# Fitting a nanobody to a DUF3168 domain-containing protein

A surface made largely of loops poses an awkward chemical problem: greasy side chains sit among charges and exposed backbone, and a binder has to cover the former without stranding the latter away from water. The target here, a DUF3168 domain-containing protein from Rhizobiaceae, offered such a site, with a helix along one side. All structures and binding outcomes below were computed, and none were measured.

Target sequence: MTLTPSLDLQDMIYRRLISDETITWPVFDRSPDNQPTSPVGYIEFGPEDIQEDDDECITGTNHQFQVDLYRNQDGMADLKQQMGLVKQSLHNYPGELTDNALHSIRYIRSTVVKEPDGINYHGVVQFEALVESDIS

Starting nanobody: QVQLVESGGGLVQAEGSLRLSCLVSGDIFEYNPLGWYRQAPGKQREFVARIARDGYTKYADSVRGRFTISKDNSKKTLYLQMGSLQPEDTAVYYCRLLGVDDYWGQGTQVTVSS

The two are predicted to dock like this:
Amino acid sequence: MTLTPSLDLQDMIYRRLISDETITWPVFDRSPDNQPTSPVGYIEFGPEDIQEDDDECITGTNHQFQVDLYRNQDGMADLKQQMGLVKQSLHNYPGELTDNALHSIRYIRSTVVKEPDGINYHGVVQFEALVESDIS
Amino acid sequence: QVQLVESGGGLVQAEGSLRLSCLVSGDIFEYNPLGWYRQAPGKQREFVARIARDGYTKYADSVRGRFTISKDNSKKTLYLQMGSLQPEDTAVYYCRLLGVDDYWGQGTQVTVSS
Repeated sequence: MTLTPSLDLQDMIYRRLISDETITWPVFDRSPDNQPTSPVGYIEFGPEDIQEDDDECITGTNHQFQVDLYRNQDGMADLKQQMGLVKQSLHNYPGELTDNALHSIRYIRSTVVKEPDGINYHGVVQFEALVESDIS
Repeated sequence: QVQLVESGGGLVQAEGSLRLSCLVSGDIFEYNPLGWYRQAPGKQREFVARIARDGYTKYADSVRGRFTISKDNSKKTLYLQMGSLQPEDTAVYYCRLLGVDDYWGQGTQVTVSS
């Protein structure tokens, strides 16, 4: 089965994050409804915005995606550290996709938001990836 | 409370096999990445193998093809199957549960004689 650019990209990012020794928090690719109560921090894929980015010779897509980090206790320093490590892990990472070609992946920005309960923090690390479709 | 208890170490001849186990107390076993590390005398602790929540594995180059990491969520046990053992594999082997807080076992000795 040929992977779409979005899925191919997400699979590569997932494998990069779980194989990077500096990334120690559990990484979820959107699966179980239950969230662990311990550990109190985890990483998850957030929303993705995809736009066509064709030029004269290349069929491609521009993927603006984000990696979400959640810290459930009063651990903003730990959250910021892990966000920085996620940035380092993915910025300009020369990854290979399965059925498509990764042209580039670059960091855009980070944001930390305190959730309404006043205890939990949500970190967002945003990236842009240019993906060339292997095909016609 | 999270505790890790390794077992299965011992003395083995070169080219032999051993299976290490790590029993993890706590309900975070299933979700967190788990790993094996080792420390030979006079050396720094080094990475051996890691397994993610969904079963994705990574190995150090020195053990790829000879060692297999696995886990059993129902028994909350992490395993390391070690084959084709060589004297340079002699070390104390530690299991690790990764996350916001790191948890380590106390280690189990593996000694490979020539």

Numbering runs sequentially along each chain, with no antibody scheme. Every change was made to the nanobody, on the best design so far.

## 1. G99D

G99D against the starting design: the predicted advantage went to the start. Glycine in CDR3 had used its backbone to hydrogen bond with the target's T24, and the mutant had no reliable docked position. A charged side chain may have crowded that close approach.

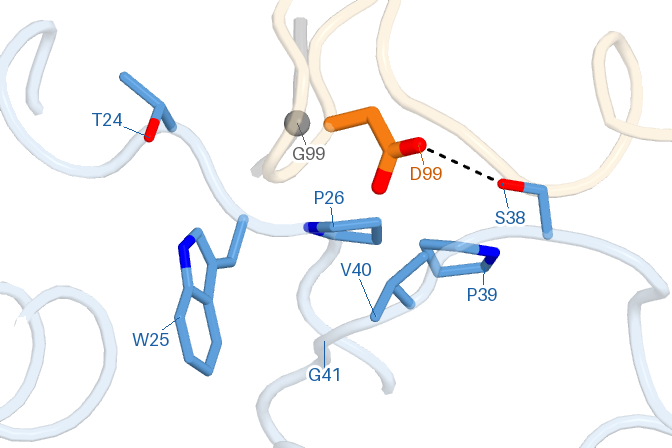
G99D near target T24, W25 and P26, with the old side chain gray, the new one orange and target residues blue. These views use one predicted model apiece and draw its polar contacts as dashes; the text follows the consensus of the predictions, so the two can differ.

## 2. L98Q

With L98Q, predicted affinity went down. The CDR3 leucine had rested against the target's T24, whereas the glutamine mutant could not be placed with confidence. Giving up a nonpolar contact may have been costly in this background.

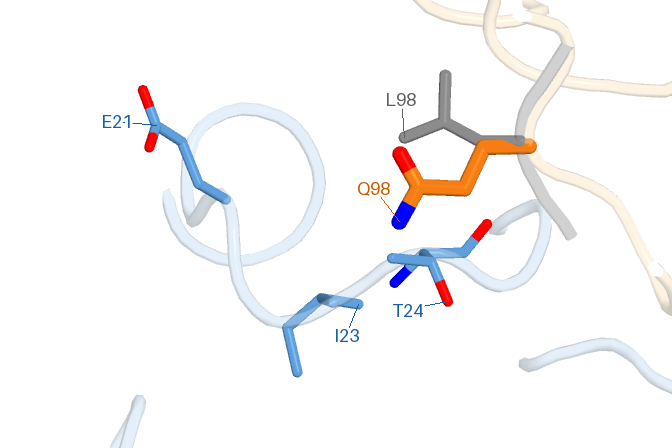
L98Q overlaid on the earlier pose, near target E21, I23 and T24.

## 3. R96N

The thing to know about R96N is that it weakened the modelled interaction. This CDR3 arginine had only grazed the target's T24, so its contacts did not explain why the mutant's docking became uncertain.

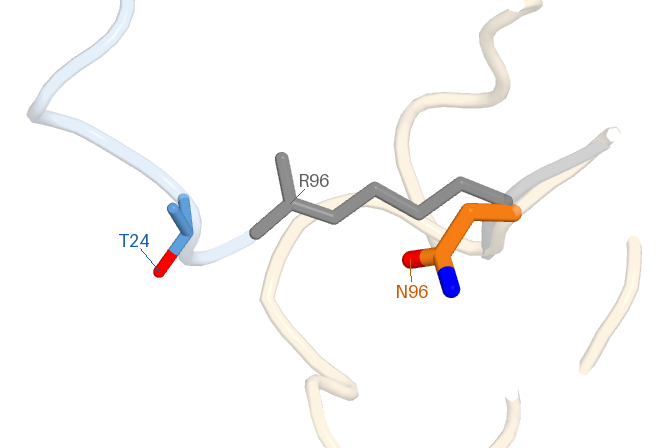
R96N overlaid on the earlier pose, beside target T24.

## 4. R96T

R96T also lost to the starting design on predicted binding, with no dependable complex. Both replacements were short and neutral, so arginine's length or charge may have mattered beyond its faint contact with the target's T24.

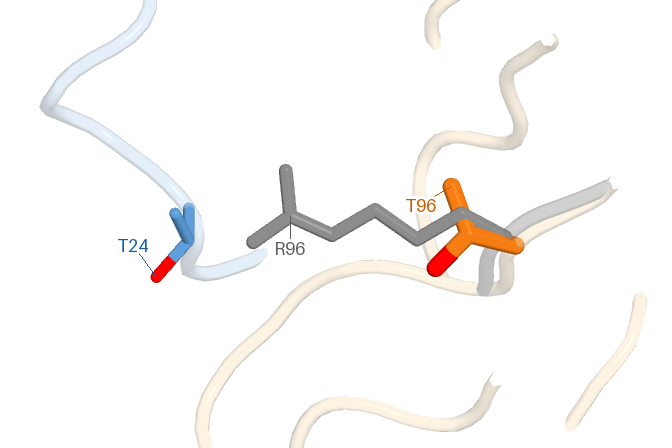
R96T overlaid on the earlier pose, beside target T24.

## 5. Y31V and Y56V

Y31V and Y56V together lowered predicted affinity. Y31 in CDR1 had covered the target's F28 and P36, while Y56 in CDR2 lay along its R15, I18 and S19. No convincing pose emerged. Valine may have been too short at either site, but the pair could not be separated.

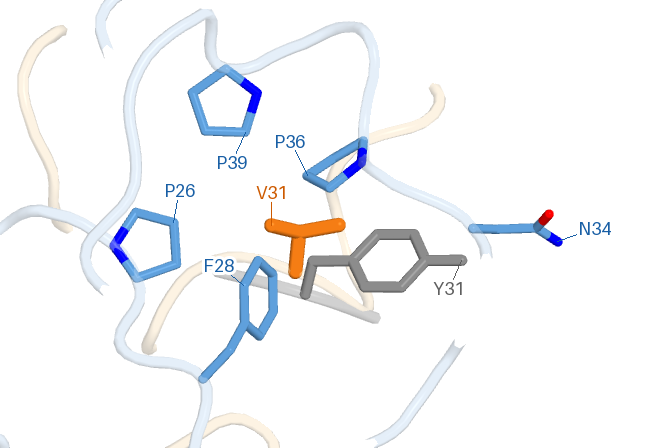
Y31V overlaid on the earlier pose, near target F28, P36 and P39.

## 6. A52N

A52N weakened the computed interaction. The CDR2 alanine had sat against the target's I18, and asparagine left the binding mode unresolved. A larger, polar group was probably a poor fit for a snug hydrophobic contact.

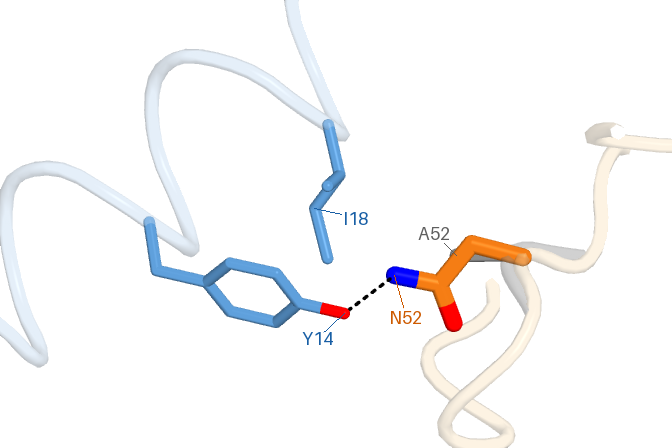
A52N beside target Y14 and I18.

## 7. Y56D

Between Y56D and the start, predicted binding favored the start. The mutant did not dock convincingly. Aspartate might in principle pair with the target's R15, but it lacks the broad ring that had spanned R15, I18 and S19, which likely mattered more.

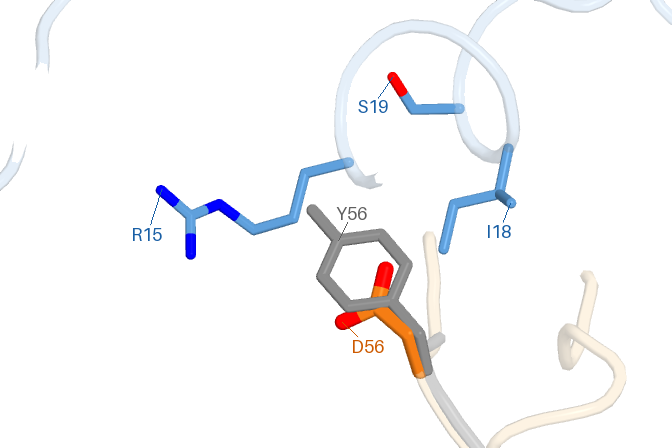
Y56D overlaid on the earlier pose, near target R15, I18 and S19.

## 8. D54Y

Predicted affinity fell with D54Y. The CDR2 aspartate had both touched and hydrogen bonded to the target's Y14, and the mutant's placement was uncertain. A bulky ring may have been unable to reproduce that short polar link.

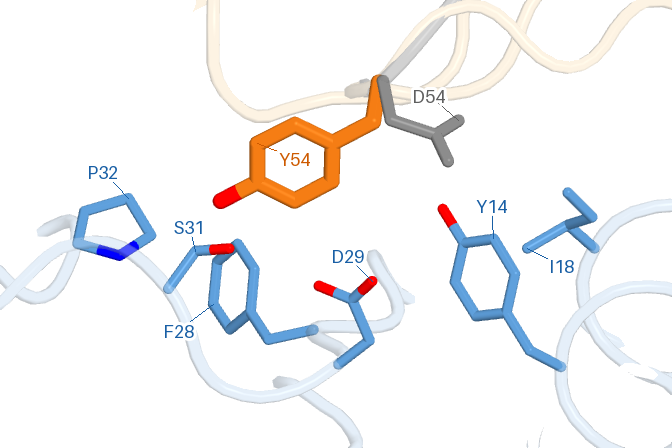
D54Y overlaid on the earlier pose, near target Y14, F28 and D29.

## 9. G99R and V100A

G99R with V100A weakened the modelled interaction and gave no trustworthy pose. In CDR3, G99 had bonded to the target's T24, and V100 had nestled among its W25, V40, G41 and R71. Crowding at the first position or lost packing at the second could have been responsible.

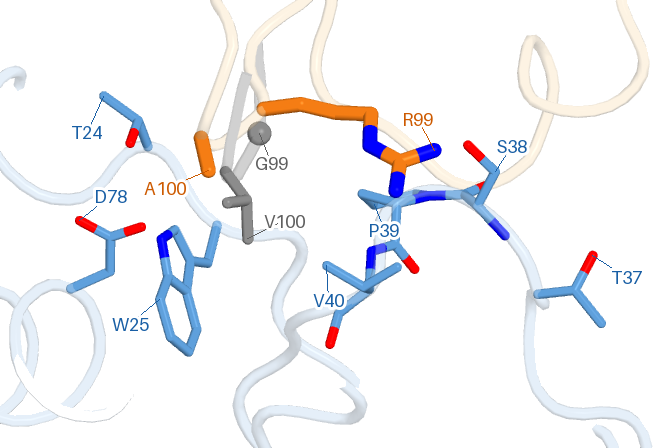
G99R and V100A overlaid on the earlier pose, near target T24, W25 and V40.

## 10. R53W and L98Q

R53W plus L98Q against the start: a large predicted advantage to the mutant, which became the best design so far. R53 in CDR2 had touched the target's F28 and formed a salt bridge with D29. Tryptophan gave up the bridge but packed against F28, R30 and P32, and hydrogen bonded to Y14 and the backbone of V27. Q98 kept the contact with the target's T24.

Elsewhere, the nanobody's Y31 picked up the target's P32 and N34, while its N32 and V100 lost packing on P26 and W25, respectively. Since L98Q alone had been unfavorable, tryptophan probably drove the gain, its broad ring suiting this patch better than an exposed ion pair. Both changes were carried forward.

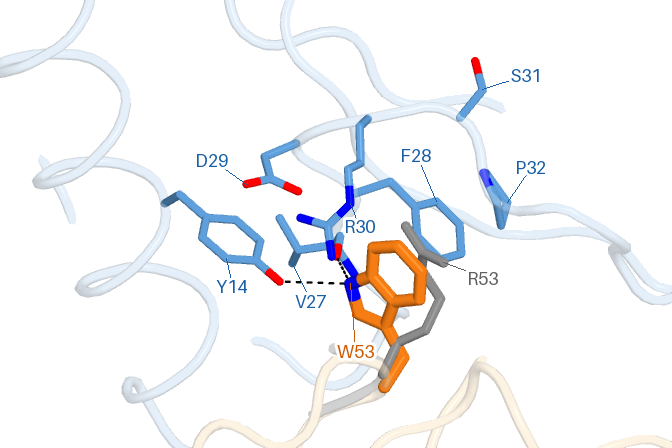
R53W among target Y14, V27, F28, R30 and P32.

## 11. Y31L

Y31L raised predicted affinity and was kept. The CDR1 tyrosine had contacted the target's F28, P32 and N34, with hydrogen bonds to the backbone of D33 and N34. Leucine lost those bonds, held on to F28 and P32, and added Q35 and P39. Nonpolar fit among phenylalanine and prolines apparently outweighed the polar contacts.

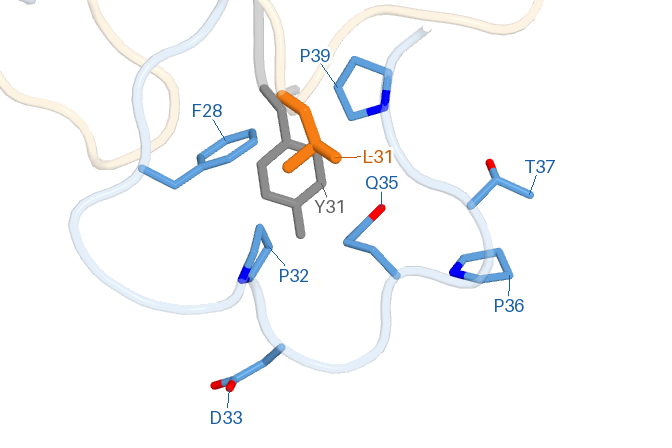
Y31L near target F28, P32, Q35 and P39.

## 12. R50L

R50L greatly weakened the modelled interaction. The CDR2 arginine had hydrogen bonded to the backbone of the target's I18 and D20. Leucine's side chain cannot donate such bonds, which plausibly explains why no well-defined complex was found.

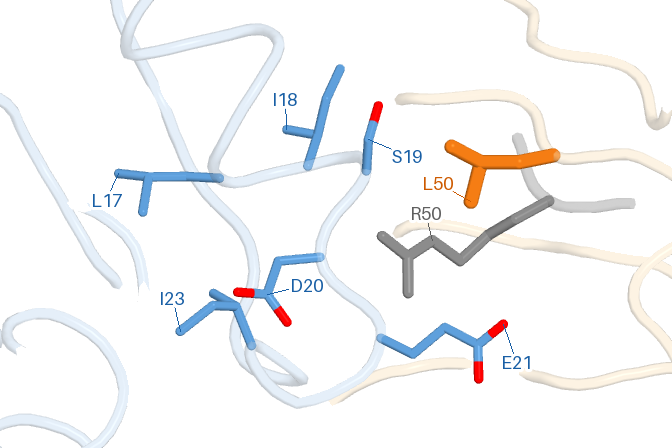
R50L near target I18, D20 and I23.

## 13. N32Y and R50K

N32Y with R50K fell far behind the best design so far in predicted binding, with no settled pose. N32 in CDR1 had only brushed the target's P26. Lysine kept the charge at position 50 but lacks arginine's forked group for bridging the target's I18 and D20 backbone. That could explain the loss, though so could the new tyrosine's bulk.

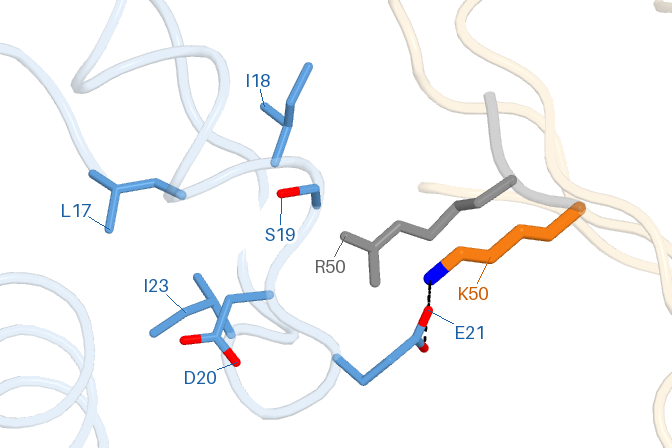
R50K near target I18, D20 and I23.

## 14. Y56N

Predicted affinity dropped sharply with Y56N. Tyrosine had been lying on the target's R15 and I18, and the mutant could not be docked reliably. A neutral replacement had now failed as well as an acidic one, pointing to the missing ring as the common cause.

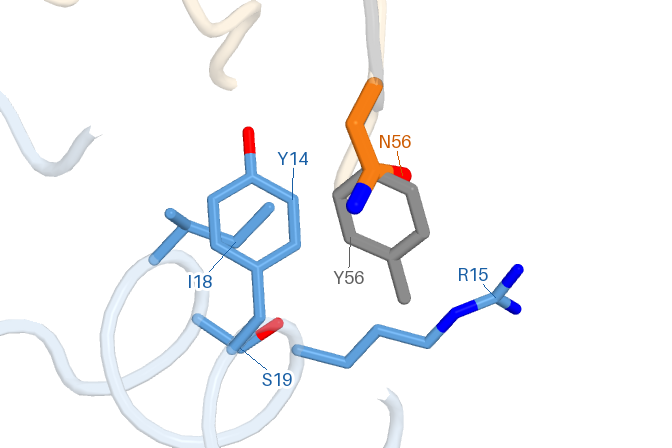
Y56N overlaid on the earlier pose, near target R15 and I18.

## 15. K58V

K58V strengthened the modelled interaction and was carried forward. The CDR2 lysine had touched the target's S19 and hydrogen bonded to its backbone, while valine kept only the packing. The contacts alone did not explain the gain, though a compact side chain may cost less to immobilize and strip of water.

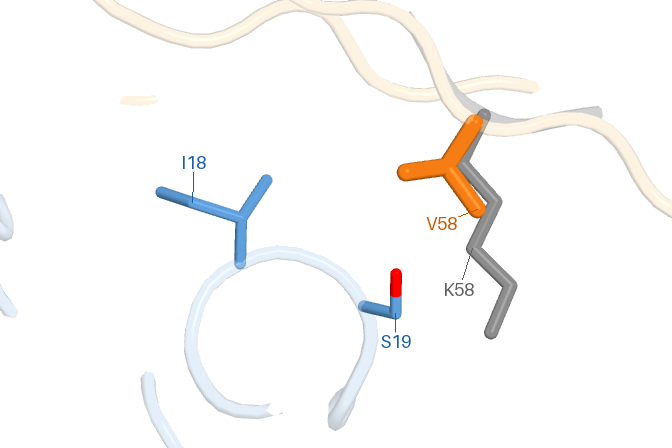
K58V beside target I18 and S19.

## 16. E30H and D54F

E30H and D54F against the best design so far: predicted binding was much poorer for the mutant, whose pose was uncertain. E30 in CDR1 had no consistent target contact. D54 sat near the like charge of the target's D29, but replacing it also removed its hydrogen bond to Y14. The result echoed D54Y, although E30H may have contributed.

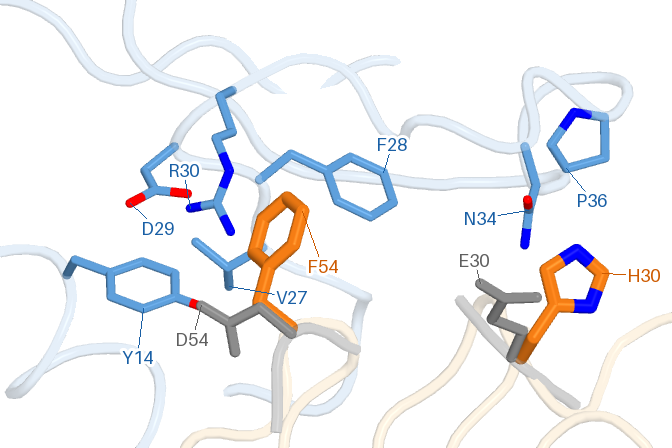
D54F and E30H overlaid on the earlier pose, near target Y14, F28 and D29.

## What the predictions favor

The best design overall was mutant 15, carrying Y31L, R53W, K58V and L98Q. It had a confidently modelled interface and far better predicted binding than the start.

Final nanobody: QVQLVESGGGLVQAEGSLRLSCLVSGDIFELNPLGWYRQAPGKQREFVARIAWDGYTVYADSVRGRFTISKDNSKKTLYLQMGSLQPEDTAVYYCRLQGVDDYWGQGTQVTVSS

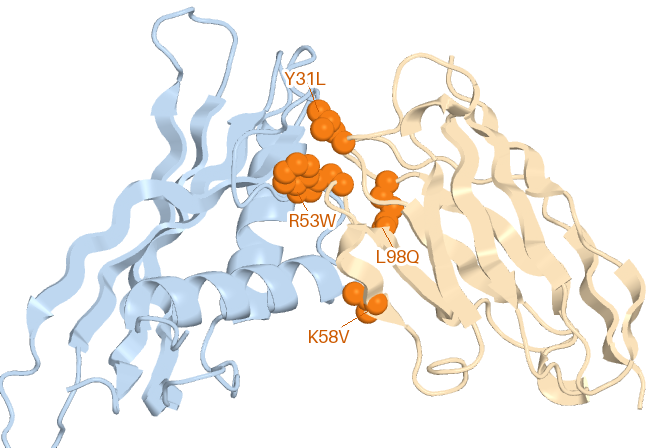
The final complex, with the target pale blue, the nanobody pale orange and side chains that differ from the start as orange spheres.

The predictions favored nonpolar cover over the target's F28 and P32, supplied by leucine at nanobody position 31 and a tryptophan at 53 that also made hydrogen bonds. Along the target's helix, they favored a small A52 against I18, an aromatic Y56 over R15 and I18, and a compact V58 at S19.

The polar anchors to preserve were the nanobody's R50, reaching the target backbone at I18, D20 and I23, its D54 at Y14, and its G99 backbone at T24. The nanobody's P33, F47 and V100 added packing, though none was tested alone. Its R96 was worth keeping despite minimal contact, and Q98 was accepted only alongside W53.

By these predictions, avoid short polar residues at nanobody positions 52 and 56, aromatic rings at 54, charged side chains at 99, and giving up arginine at 50 or 96.